# Mutating a minibinder against a LAGLIDADG protein

The target is a homing endonuclease LAGLIDADG domain-containing protein from Candidatus Magasanikbacteria.

Target sequence: MVSCETKKSNLELSDEFVAGVISVCGTFFHTSTARTEQFGFQIKLPSENEVLLSKIRDAIGLKNRIHLVSSAKTRYVILTVRSRSDLKSKIIPFIDDRICGHKLKSYLNWKRLLIKSSAQHTI

Starting binder: GIRRILRSFREFFPADQLRRFQRRFYRRERRVLRVRSPRRRERRLRRLERRAIDVLIRAMAYAN

Predicted starting complex, target first:
Amino acid sequence: MVSCETKKSNLELSDEFVAGVISVCGTFFHTSTARTEQFGFQIKLPSENEVLLSKIRDAIGLKNRIHLVSSAKTRYVILTVRSRSDLKSKIIPFIDDRICGHKLKSYLNWKRLLIKSSAQHTI
Amino acid sequence: GIRRILRSFREFFPADQLRRFQRRFYRRERRVLRVRSPRRRERRLRRLERRAIDVLIRAMAYAN
Repeated sequence: MVSCETKKSNLELSDEFVAGVISVCGTFFHTSTARTEQFGFQIKLPSENEVLLSKIRDAIGLKNRIHLVSSAKTRYVILTVRSRSDLKSKIIPFIDDRICGHKLKSYLNWKRLLIKSSAQHTI
Repeated sequence: GIRRILRSFREFFPADQLRRFQRRFYRRERRVLRVRSPRRRERRLRRLERRAIDVLIRAMAYAN
């Protein structure tokens, strides 16, 4: 039998595949007070998907660290983005016309607030 | 304030964990509100809010 090394694990993911994962597993969060405002994006996957999450990070063009965390019996890998620059220049352009499913409404509201907040700061 | 921040993160945590965050941060907020100088008090409230947000974002990574 000829031994075959699979090369599929090294292939880049399609943008539509990555957007599908984000549409189900991504979280867009926002908080605002008179003193403080924070926007963010997080994607959390079971830890078996560390390579997958790494490829998702690369596809979006991010360099954020991926963290391994444990919760009760479950281990997760986490990518968190809090930089307004990265949210506006990398997250939004990547997901905007690709997001679908139950998170679409929350994404659109989150995007609207982020753009409004940035316009008030002339950036 | 702290109450608005906790509302923004409510959907990410079980009620018992959210109550523990509430007790922790409200206690700290009450201490800060006793600061007499309005400028120092405002600065410390801003710092408390930033710390609360950082704690909550970090805790989201551990929540199911």

All structures and binding effects here are computed, and only experiments could confirm them.

## I57V, R58W and N64D

Problem: With the starting binder as the baseline, what do I57V, R58W and N64D do?

Solution: They are predicted to stabilize the complex, and all enter the baseline. In binder helix 3, R58 has no steady contact, whereas W58 lies against target strand residues H67, V69 and I78, plausibly shielding nonpolar surface with its broad ring. V57 keeps I57's contacts with target F29 and R82. Terminal D64 loses N64's hydrogen bond to target Y76, and binder R4 and E49 lose theirs to target S32 and T36.

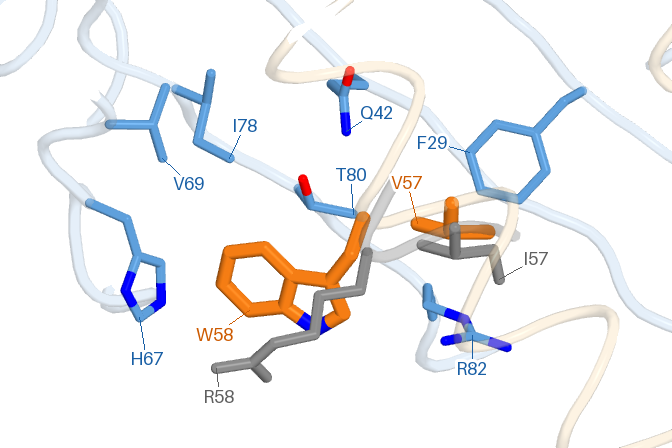
I57V and R58W, with old side chains gray, new ones orange, and target residues including F29, H67, V69, I78 and R82 blue. Here and below, any dashes link polar atoms that lie close in one sampled model; the text follows the consensus of the predictions, so the two can differ.

## F12M, R50D and A63F

Problem: How does the complex respond to F12M, R50D and A63F?

Solution: Strong destabilization is predicted. In the baseline, F12 of helix 1 covers target T27 and F29, R50 grazes target T36 and Q38, and A63 makes a backbone hydrogen bond with target K44. Lost aromatic packing or added bulk could be responsible, but the design has no reliable pose to inspect.

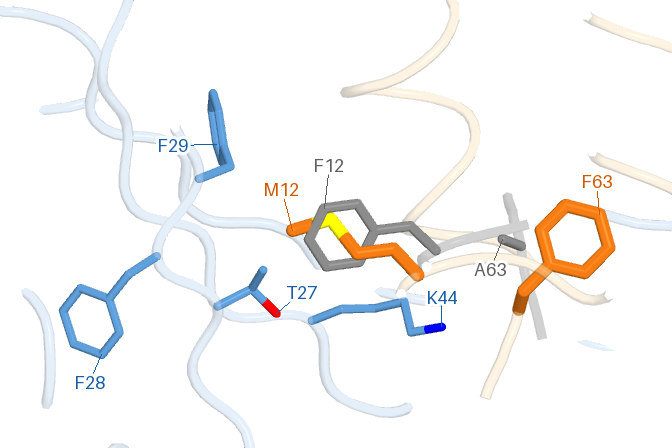
F12M and A63F with target T27, F28, F29 and K44.

## A63I and D64A

Problem: What follows from A63I and D64A in the binder's tail?

Solution: The pair is predicted to destabilize the complex greatly. Branched isoleucine might disturb A63's backbone bond to target K44, while D64A removes a negative charge near that lysine. Without a dependable pose, both explanations are conjecture.

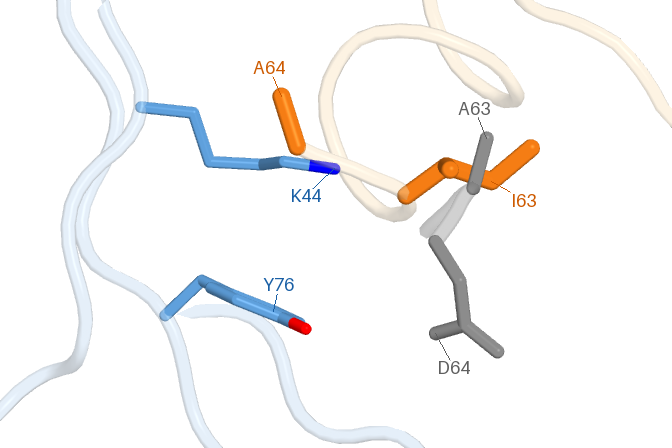
A63I and D64A, overlaid on the baseline pose, with target K44 and Y76.

## E49Q and A61Q

Problem: What happens when helix 3 carries E49Q and A61Q?

Solution: The prediction is a much less stable complex, with the binder's placement uncertain. Neutral glutamine cannot reproduce E49's salt bridge to target R35, and it may be too large where A61 nestles against target V69 and I78.

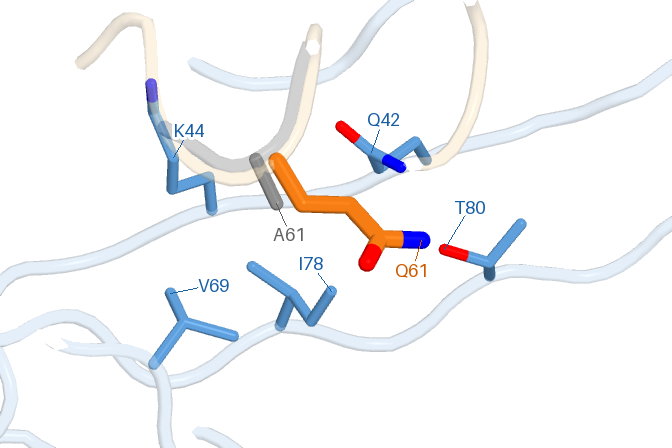
A61Q, overlaid on the baseline pose, near target K44, V69 and I78.

## E49Y and Y62F

Problem: How does a design with E49Y and Y62F fare?

Solution: It is predicted to destabilize the complex sharply. Y49 still touches target R35 but loses E49's salt bridge there and its hydrogen bond to target T33. Binder R4 also leaves T33, though S8 gains a bond to target H30's backbone. Since F62 preserves Y62's packing against target V69 and S70, losing the glutamate seems the likelier cause.

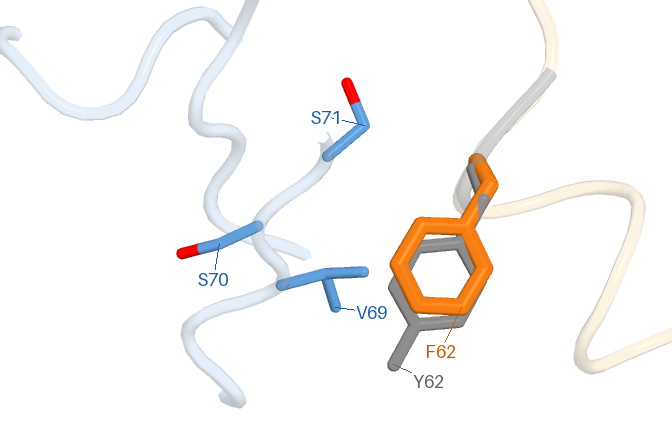
Y62F beside target V69, S70 and S71.

## S8R and M60V

Problem: What is the effect of S8R with M60V?

Solution: These mutations are predicted to destabilize the complex severely, and no trustworthy pose emerges. Small S8 hydrogen-bonds to target T31, where arginine may not fit. M60 reaches target F29 and Q42, which a shorter, branched valine may miss.

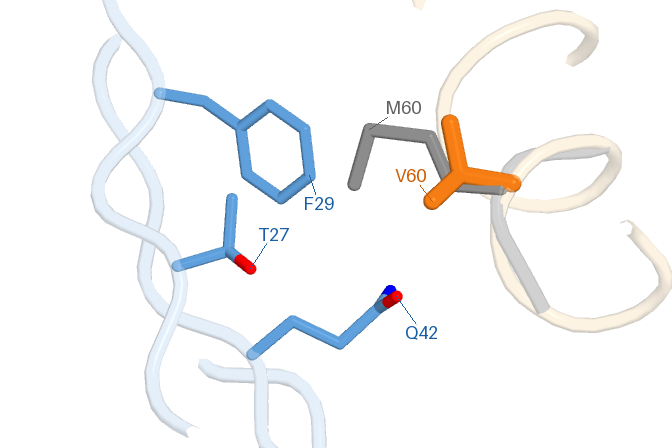
M60V with target T27, F29 and Q42.

## V57I and D64N

Problem: What if V57I and D64N restore the starting residues at those positions?

Solution: Predicted stability is essentially unchanged, so the baseline keeps V57 and D64. Either residue at 57 meets target F29 and R82, and N64 has no steady partner. Nearby, the binder gains backbone bonds to target Q42 and K44 but loses some packing against V69 and I78. This design differs from the start only by R58W, which points to tryptophan as the source of the earlier gain.

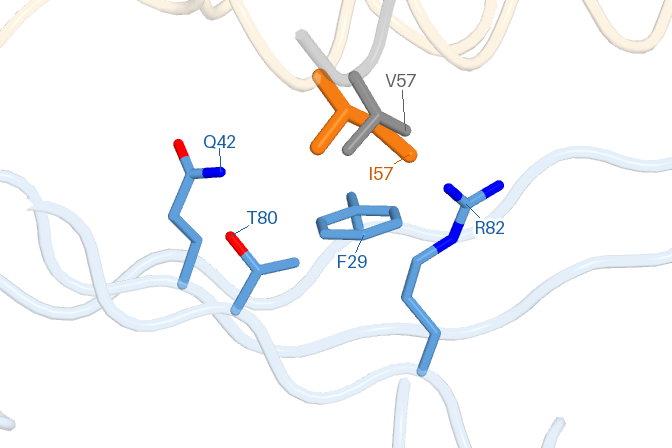
V57I among target F29, Q42, T80 and R82.

## L45R and A63P

Problem: Where do L45R and A63P leave the complex?

Solution: They are predicted to destabilize it heavily. L45 in helix 3 rests against target R35; arginine keeps that contact but brings like charges together. Proline, which lacks an amide hydrogen, loses A63's backbone bond to target K44, and binder A61 and Y62 leave target V69. Both mutations may contribute.

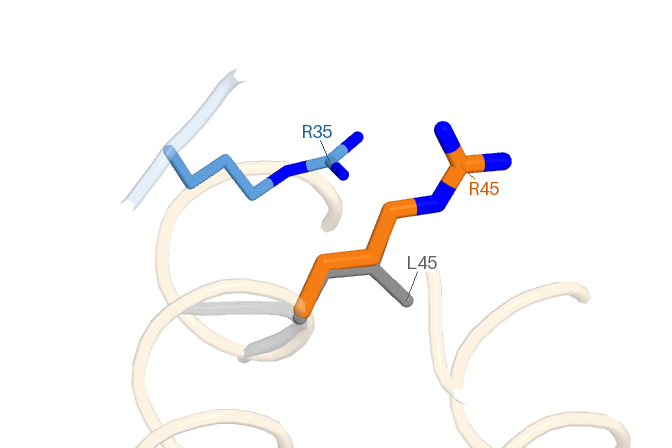
L45R beside target R35, with the old binder overlaid on the new pose.

## Q17M and R50Q

Problem: How do Q17M and R50Q compare with the baseline?

Solution: They are predicted to stabilize the complex and are carried forward. R50 only brushes target T36 and Q38, whereas the shorter, neutral Q50 hydrogen-bonds to Q38. Position 17 in helix 2 has no steady target contact either way, so the new bond is a plausible explanation, although neither mutation is tested alone.

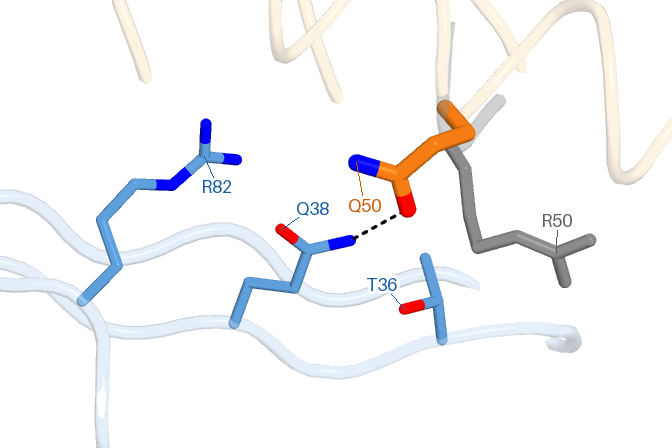
R50Q with target T36, Q38 and R82.

## M60T and D64Y

Problem: What comes of combining M60T and D64Y?

Solution: A large destabilization is predicted. T60 hydrogen-bonds to target Q42 but gives up methionine's packing across T27, F29 and Q42. Y64 trades D64's salt bridge with target K44 for packing there and a backbone bond to target Y76. The new contacts apparently cannot repay those losses.

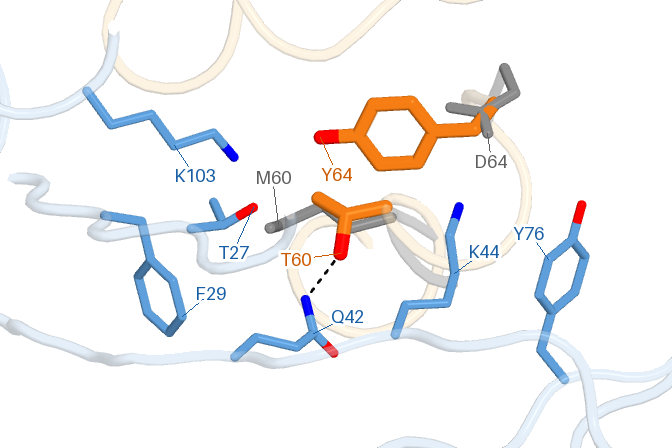
M60T and D64Y near target T27, F29, Q42, K44 and Y76.

## A61P and D64K

Problem: How do A61P and D64K affect the complex?

Solution: They are predicted to destabilize it. A61's packing against target V69 and I78 disappears, along with its backbone bond and D64's salt bridge to target K44. Neither replacement finds a steady partner. Proline may distort the helix end, and lysine may be repelled by K44.

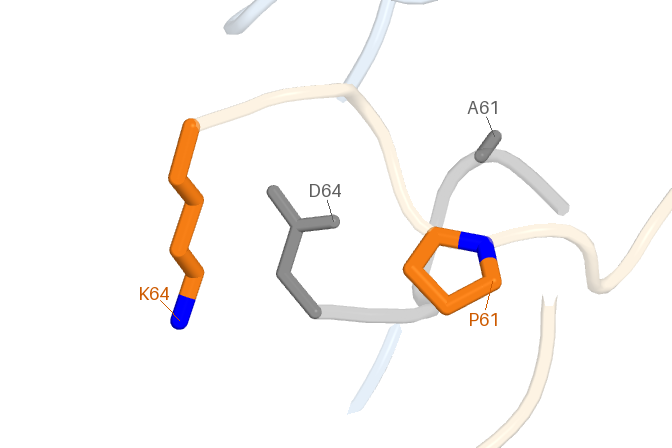
A61P and D64K, with the old binder overlaid on the new pose and no target residue close enough to draw.

## I5N, E49T and M60N

Problem: What results from I5N, E49T and M60N?

Solution: The complex is predicted to be greatly destabilized, and the binder cannot be placed reliably. Polar asparagines probably substitute poorly for I5 against target T33 and M60 against target F29. Threonine also removes the charge that pairs E49 with target R35.

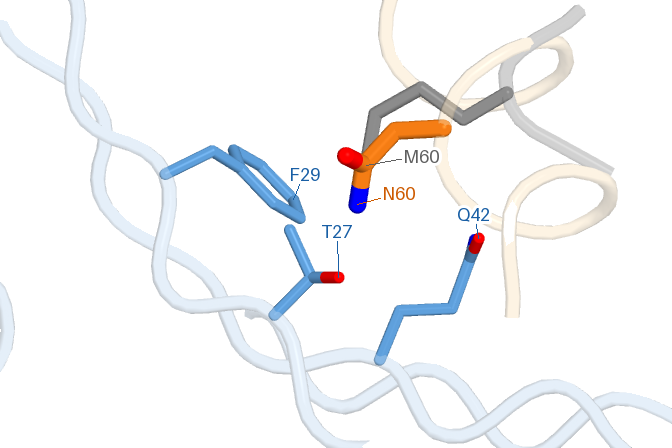
M60N, overlaid on the baseline pose, with target T27, F29 and Q42.

## F13L and D54N

Problem: What do F13L and D54N change?

Solution: Together they are predicted to stabilize the complex, giving a new baseline. In helix 3, N54 replaces D54's salt bridge to target R82 with a hydrogen bond. Loop position 13 has no steady target contact before or after, and binder D64 loses its salt bridge to target K44. These contacts do not explain the gain.

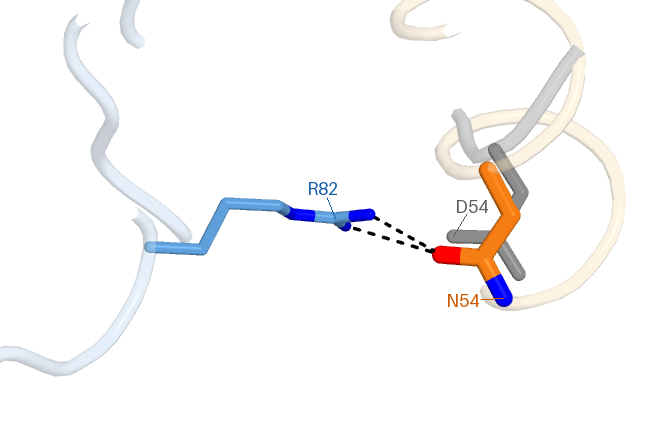
D54N beside target R82.

## L45E and D64F

Problem: How does the binder fare with L45E and D64F?

Solution: The mutations are predicted to destabilize the complex strongly, leaving its geometry unresolved. Glutamate might attract target R35 but sacrifices the leucine that rests against it. Phenylalanine's side chain cannot replace D64's hydrogen bond to target Y76.

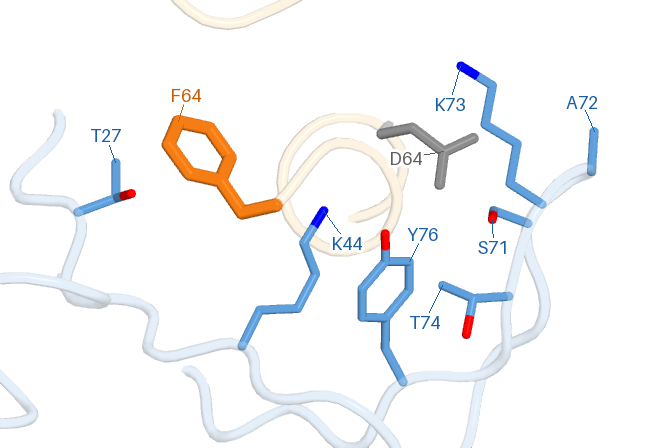
D64F, overlaid on the baseline pose, near target K44, S71, T74 and Y76.

## S8A, I53E and D64Y

Problem: What is expected from S8A, I53E and D64Y?

Solution: Severe destabilization is predicted, with no credible bound arrangement. Alanine lacks the hydroxyl with which S8 bonds to target T31. Glutamate puts charge where I53 packs against target T31 and Q38, and tyrosine adds bulk near target Y76. Their separate effects are unknown.

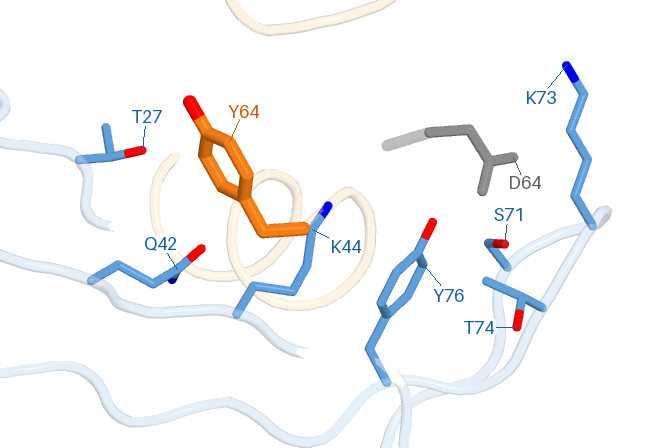
D64Y, overlaid on the baseline pose, near target K44, S71, T74 and Y76.

## I5T, E49H and Q50I

Problem: What does a design with I5T, E49H and Q50I do?

Solution: It is predicted to destabilize the complex greatly. Threonine offers target T33 less nonpolar surface than I5, histidine lacks E49's negative charge for target R35, and isoleucine cannot make Q50's bond to target Q38. Any of these could matter, as the new pose is uncertain.

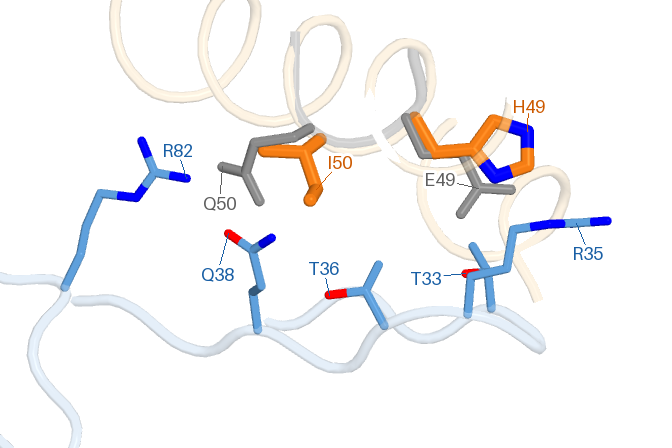
E49H and Q50I, overlaid on the baseline pose, near target T33, R35, T36 and Q38.

## What this target wants

The best design carries F13L, Q17M, R50Q, D54N, I57V, R58W and N64D, and is predicted to form a far more stable complex than the starting binder.

Final sequence: GIRRILRSFREFLPADMLRRFQRRFYRRERRVLRVRSPRRRERRLRRLEQRAINVLVWAMAYAD

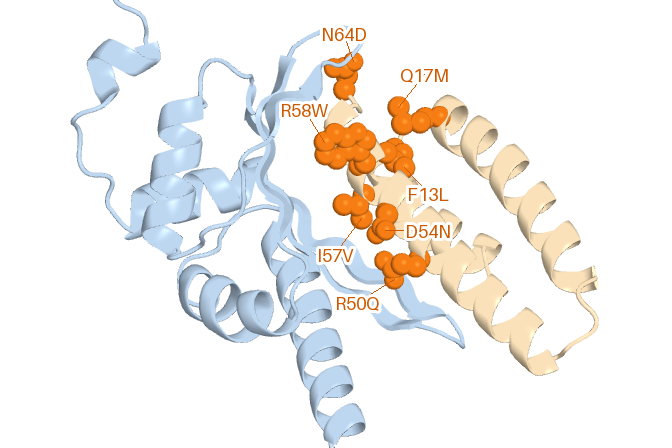
The final complex, with the target pale blue, the binder pale orange and mutated side chains as orange spheres.

The predictions favor nonpolar coverage of the target's strands. The clearest evidence is for tryptophan at binder position 58, against target H67, V69 and I78, with small A61 alongside. Binder F9, F12 and M60 gather around target F29, joined by valine or isoleucine at 57, while I5 and I53 cover target T33 and T31.

Among polar contacts, the favored design pairs acidic E49 with target R35, flanked by nonpolar L45. It also hydrogen-bonds S8, Q50 and N54 to target T31, Q38 and R82, respectively, and keeps backbone bonds from the binder's end to target K44.

The predictions argue against removing E49's charge, shortening M60, replacing A61 or A63 with bulkier residues or proline, and putting an aromatic residue at 64. Each caution comes from combined mutations, so the individual costs remain inferences.